# Designing a minibinder against a Kushneria sinocarnis protein

The target is a YD repeat-containing protein from Kushneria sinocarnis, possibly a single domain of it.

Target sequence: MPTIDIVLNLSAQQCRSYYAGAAEHIHTHSPDGRKVLLPARALHRIVGPSGVQGVYRMTYDDNGRFVSLERIGAL

Starting binder sequence: SVSEEEVLEALKNHPKFRELAKKKGWSEEDIKEIAKLVKLYVANDGKDNFGLKQGPPSPDPEADDRRFNAASDFPEEHPDIMREVYEAILKLLQ

Every structure, gain, loss and neutral effect described here is a computed estimate, not a measurement.

## 1. Gly51→Val/Leu52→Tyr/Asp65→Thr

In a binder loop, Gly51 and Leu52 pair their backbones with target Gly64 and Leu37, respectively, while helical Asp65 forms a salt bridge with target Lys35. The candidate is predicted to bind far more tightly and becomes the template.

Val51 adds contacts with target Met58, Tyr60 and Phe66, Tyr52 preserves leucine's interactions, and Thr65 touches Lys35 without the bridge. Covering that hydrophobic patch plausibly helps, although no substitution can be credited individually.

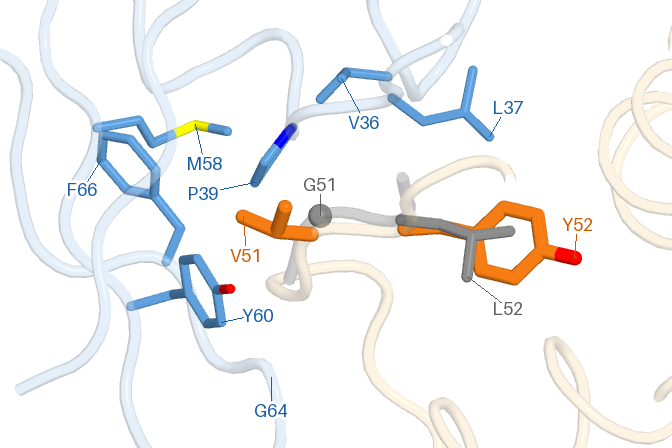
Gly51→Val and Leu52→Tyr near target Leu37, Met58, Tyr60 and Phe66, with old side chains gray, new ones orange and target residues blue. Each close-up shows one of several predicted models, with close polar atoms joined by dashes; some don't hold up in repeat predictions, and the text doesn't count them.

## 2. Asn44→Asp/Thr65→Tyr/Glu76→Phe

On the binder's helices, Asn44 hydrogen-bonds to the backbone of target Asn63, Thr65 rests against target Lys35, and Glu76 grazes target His25. Predicted binding is greatly reduced.

Tyr65 still meets Lys35, but neither Asp44 nor Phe76 finds a stable partner. The aromatic rings may add bulk without useful burial, though the cause cannot be isolated.

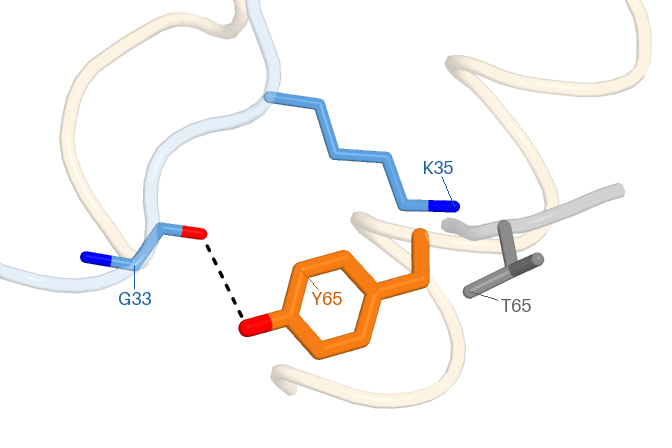
Thr65→Tyr beside target Gly33 and Lys35.

## 3. Lys53→Ile

Binder loop residue Lys53 lies against target Ile4 and Tyr60, hydrogen-bonding to the latter. Predicted binding is essentially unchanged, and the template keeps lysine.

Isoleucine touches both residues and target Val36. Extra nonpolar contact may offset the lost hydrogen bond.

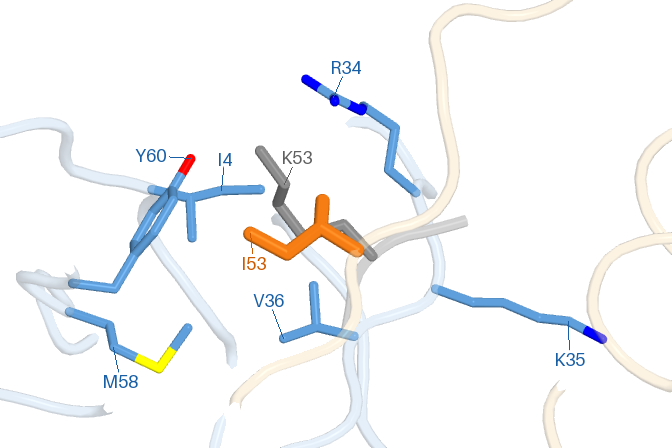
Lys53→Ile among target Ile4, Val36 and Tyr60.

## 4. Phe68→Asn

From the binder's fourth helix, Phe68 covers target strand residues Lys35, Val36 and Leu37. The candidate is far less likely to bind, by the model.

No reliable bound arrangement emerges. A small polar amide probably cannot replace the ring's broad hydrophobic surface.

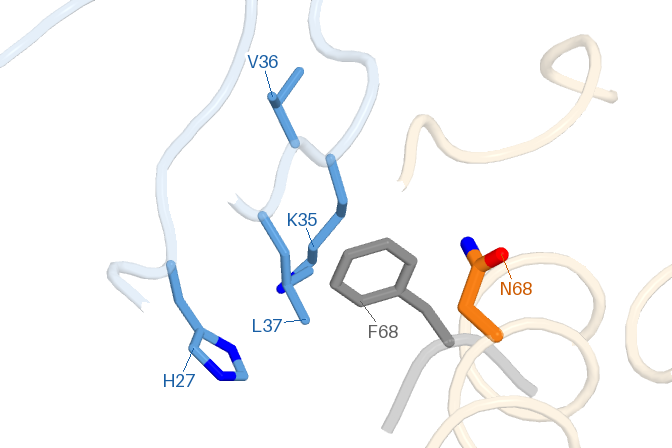
Phe68→Asn with target Lys35, Val36 and Leu37.

## 5. Ala43→Ser/Phe68→Met/Glu76→Met

Binder Ala43 and Glu76 only brush target Asn63 and His25, respectively, while Phe68 spans the target strand. The modelled interface deteriorates.

Ser43 remains peripheral, Met76 reaches target Ala23, and Met68 keeps Lys35 and Leu37 but misses Val36. Methionine may be an incomplete stand-in for the ring, though the other substitutions could contribute.

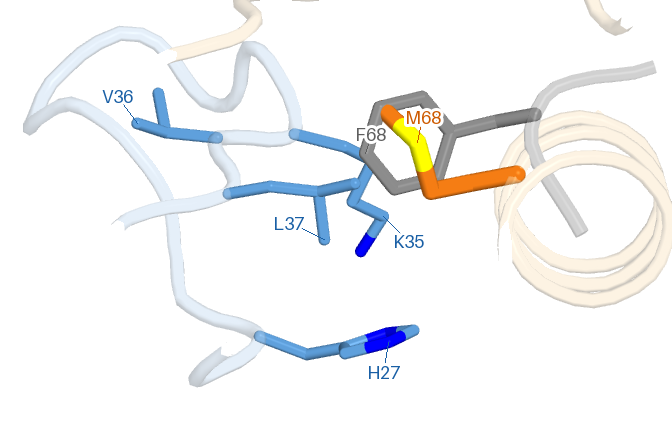
Phe68→Met with target Lys35, Val36 and Leu37.

## 6. Asn44→Asp

Binder Asn44, hydrogen-bonded to the backbone of target Asn63, now changes alone. Predicted binding is improved, and this candidate becomes the template.

Asp44 forms a salt bridge with target Arg65, which also gains a hydrogen bond to binder Ala43's backbone. Charge pairing is the likely benefit, suggesting that the accompanying substitutions caused the loss in candidate 2.

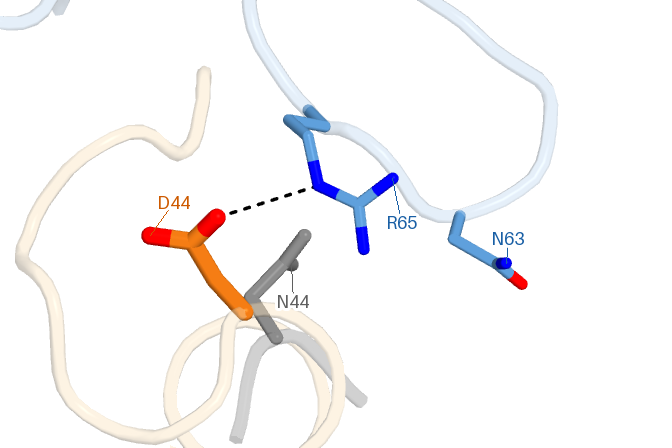
Asn44→Asp near target Asn63 and Arg65.

## 7. Tyr52→Val

Binder Tyr52 meets target Leu37 through both backbone pairing and side-chain contact. The candidate is predicted to bind far more weakly.

The model cannot place it with confidence. Valine may lack the reach of tyrosine or the original leucine.

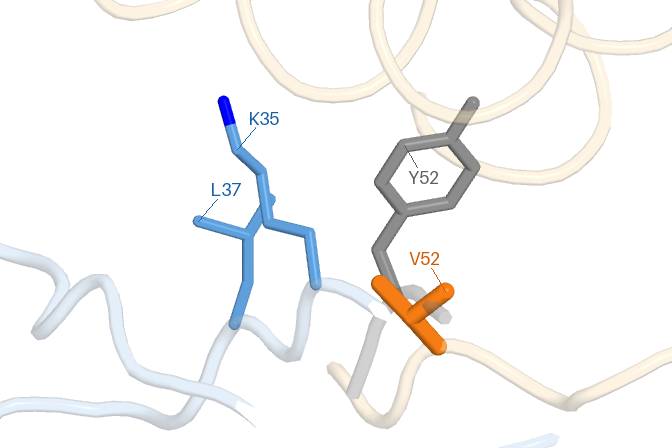
Tyr52→Val beside target Lys35 and Leu37.

## 8. Asn69→Gly

Asn69, in the binder's fourth helix, makes only glancing contact with target Lys35. Predicted binding is sharply reduced.

The bound position becomes uncertain, which so slight a contact does not explain. Glycine's flexibility may loosen the helix carrying Phe68.

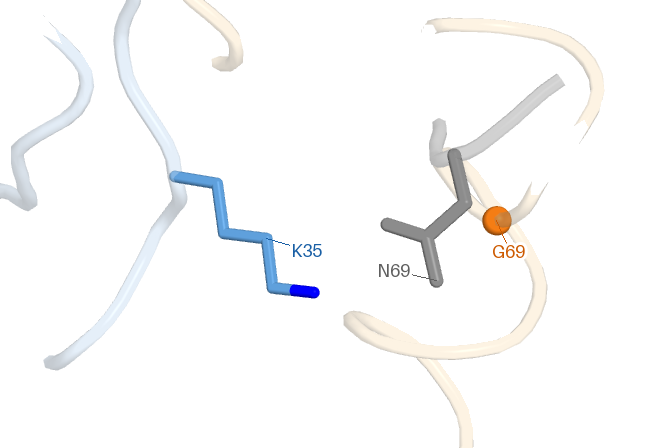
Asn69→Gly near target Lys35, with the variant laid onto the earlier design's pose.

## 9. Asn69→Trp

The same binder asparagine, at the fringe of target Lys35, is now enlarged. The modelled interface deteriorates markedly.

Trp69 makes no lasting target contact, and binder Glu76 loses a hydrogen bond to target His27. Alongside the glycine result, this suggests a helix sensitive to both flexibility and bulk here.

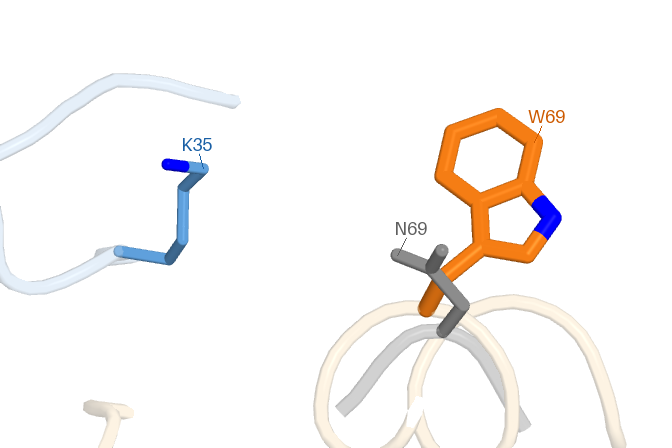
Asn69→Trp near target Lys35.

## 10. Gln54→Glu

Binder loop residue Gln54 hydrogen-bonds with target Arg34 and the backbone of Lys35. The candidate is less likely to bind, by the model.

Glu54 retains these bonds and adds a salt bridge to Lys35, so the local contacts do not explain the decline. Partly burying a charge may cost more than the bridge returns.

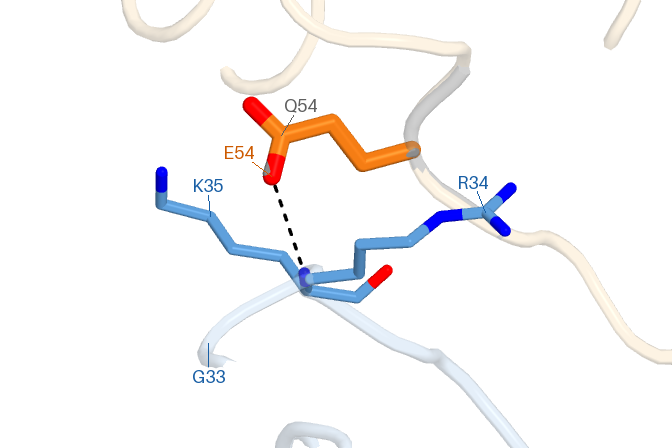
Gln54→Glu beside target Arg34 and Lys35.

## 11. Tyr52→Thr

Binder Tyr52, lying against target Leu37, is exchanged for a small polar residue. Predicted binding is greatly reduced.

As with valine, no dependable complex results. Both residues are short and branch close to the backbone, suggesting that this position needs a longer side chain.

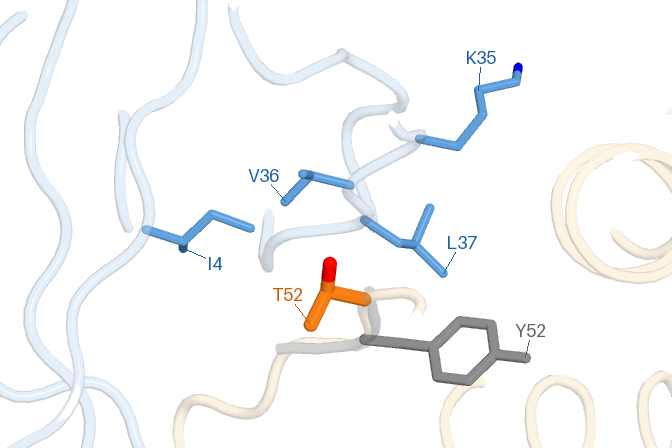
Tyr52→Thr near target Lys35, Val36 and Leu37.

## 12. Asp48→Glu

Binder loop residue Asp48 touches target His25 and Glu24, despite sharing Glu24's negative charge. The candidate is predicted to bind much more weakly.

Glu48 stays near Glu24 but loses His25. With charge conserved, the extra length probably spoils the fit.

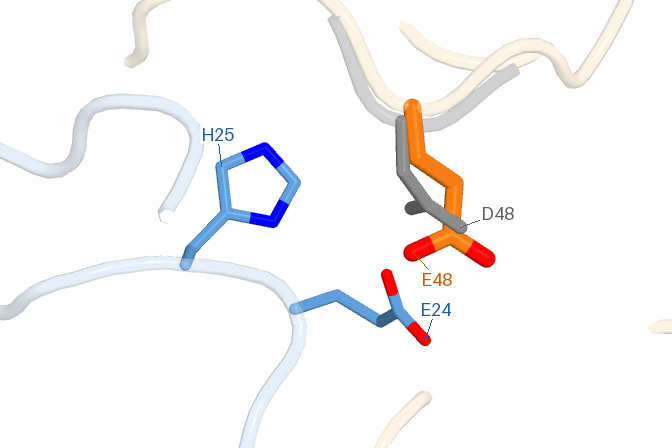
Asp48→Glu beside target Glu24 and His25.

## 13. Asn49→Asp/Phe50→Trp/Asp73→Arg

In the binder loop, Asn49 pairs its backbone with target Phe66 and Phe50 leans on target His25; Asp73 has no consistent target partner. The modelled interface deteriorates severely.

Asp49 gains a salt bridge with target Arg65 and Trp50 reaches target Leu37, while Arg73 remains unengaged. Binder Lys53 and Glu76 lose hydrogen bonds, but these contacts do not reveal which substitution is responsible.

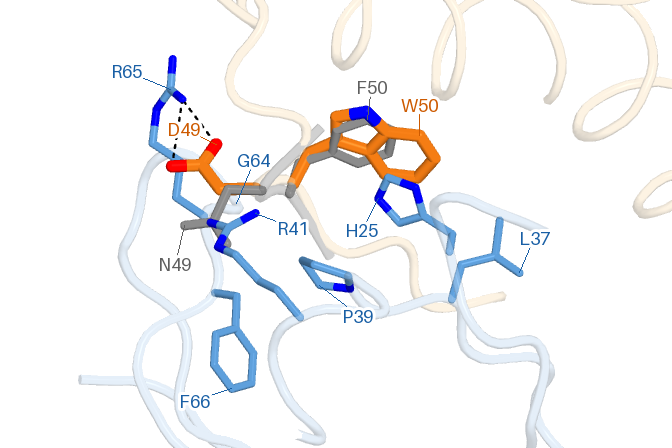
Phe50→Trp and Asn49→Asp near target His25, Leu37, Arg65 and Phe66.

## 14. Phe50→Trp

Binder Phe50, which meets target His25 with its ring and backbone, now changes alone. The candidate is predicted to bind more tightly and becomes the template.

Trp50 spans target His25 and Leu37, and neighboring binder residues Asp48 and Asn49 gain hydrogen bonds to target His25 and Phe66, respectively. The larger ring probably seats the loop better. Candidate 13's loss therefore points to Asp49, Arg73 or the combination.

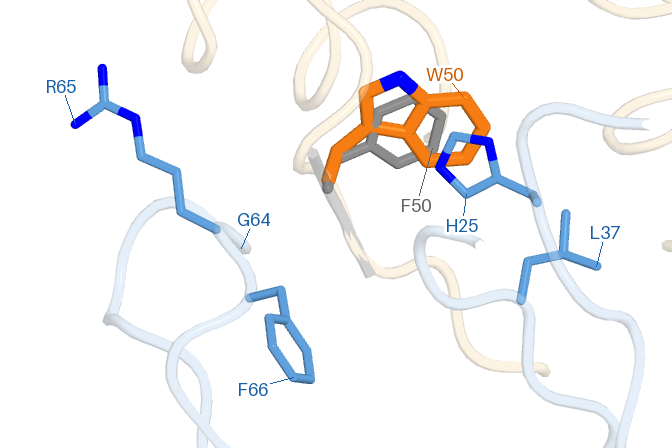
Phe50→Trp with target His25 and Leu37.

## 15. Leu37→Arg

The binder's own Leu37, in its third helix, lightly touches the target's Leu37. The candidate is much less likely to bind, by the model.

Arginine finds no steady partner, and binder Tyr52 loses its side-chain contact with target Leu37. A long, charged residue may disturb this hydrophobic cluster.

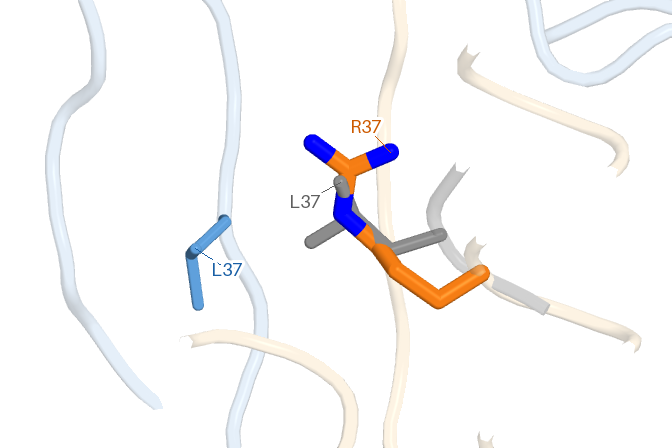
Binder Leu37→Arg near target Leu37.

## 16. Asn49→Val

Binder Asn49 hydrogen-bonds to target Arg41 and the backbone of Phe66. Predicted binding is sharply reduced.

Val49 touches target Pro39, Arg41, Ala42, Met58 and Phe66, but position 49's hydrogen bonds vanish, as do others nearby. Nonpolar contact apparently cannot replace this polar anchor.

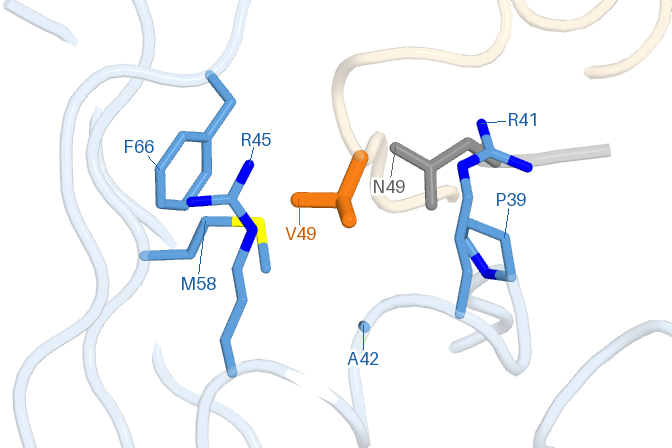
Asn49→Val near target Pro39, Arg41, Met58 and Phe66, with the old binder laid onto the new pose.

## 17. Ala43→Tyr

Binder Ala43 engages target Arg65 through its backbone. Predicted binding is about the same, so alanine stays.

Tyr43 keeps that hydrogen bond and adds contact with target Asn63. The side chain probably matters little at this edge.

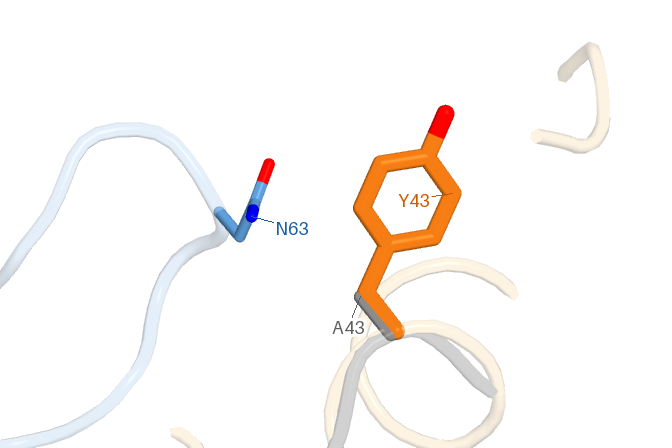
Ala43→Tyr beside target Asn63.

## 18. Asp48→Arg

In the current template, binder Asp48 sits near target Glu24, hydrogen-bonds to target His25 through its backbone, and forms a salt bridge with target Arg41. The candidate is predicted to bind far more weakly.

Arg48 pairs with Glu24 but gives up His25 and Arg41. Since glutamate also fares poorly, aspartate's short reach seems more valuable than relieving the repulsion.

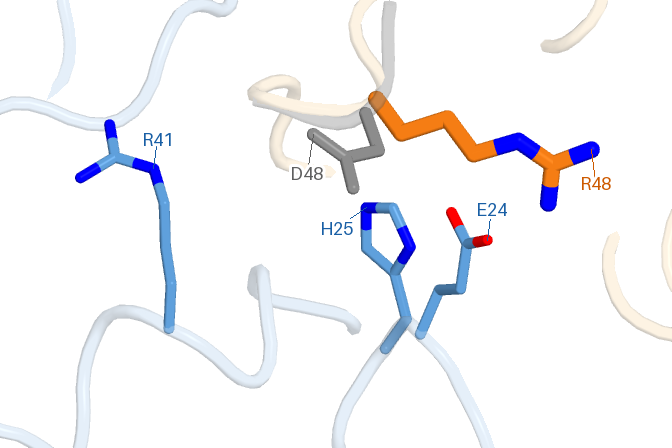
Asp48→Arg among target Glu24, His25 and Arg41.

## What the predictions favor

The best design is candidate 14, carrying Asn44→Asp/Phe50→Trp/Gly51→Val/Leu52→Tyr/Asp65→Thr. Its interface is modelled with confidence, and it is predicted to bind far more tightly than the starting binder.

Final binder sequence: SVSEEEVLEALKNHPKFRELAKKKGWSEEDIKEIAKLVKLYVADDGKDNWVYKQGPPSPDPEADTRRFNAASDFPEEHPDIMREVYEAILKLLQ

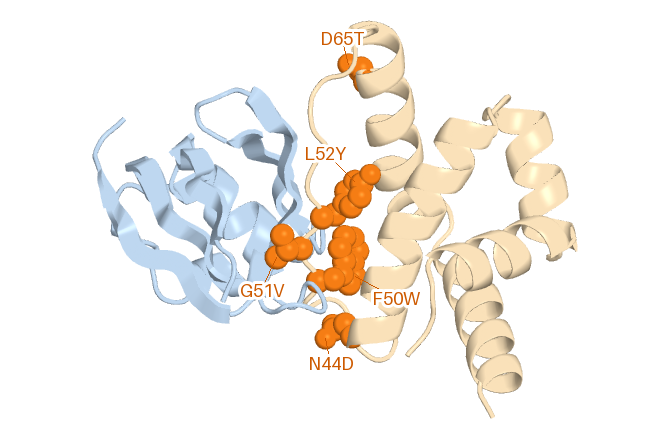
The final complex, with the target pale blue, the binder pale orange and side chains that differ from the start as orange spheres.

Binder residues 48–54 carry most of the interface, pairing their backbone with target Lys35, Leu37, Gly64 and Phe66. The predictions favor large nonpolar surfaces around target Leu37, supplied by binder Trp50, Tyr52 and Phe68. Binder Val51 covers target Met58 and Phe66, while position 53 accepts lysine or isoleucine against target Ile4 and Tyr60.

Around this core, the predictions favor specific polar residues on the binder: Asp44 facing target Arg65, short Asp48 near target Arg41, hydrogen-bonding Asn49 and neutral Gln54.

On the binder, they disfavor short branched residues at 52, a small polar residue at 68, longer ones at 48, valine at 49, arginine at 37, and glycine or tryptophan at 69. An added salt bridge or hydrophobic contact is no guarantee of better predicted binding, especially when it displaces the loop's existing hydrogen bonds.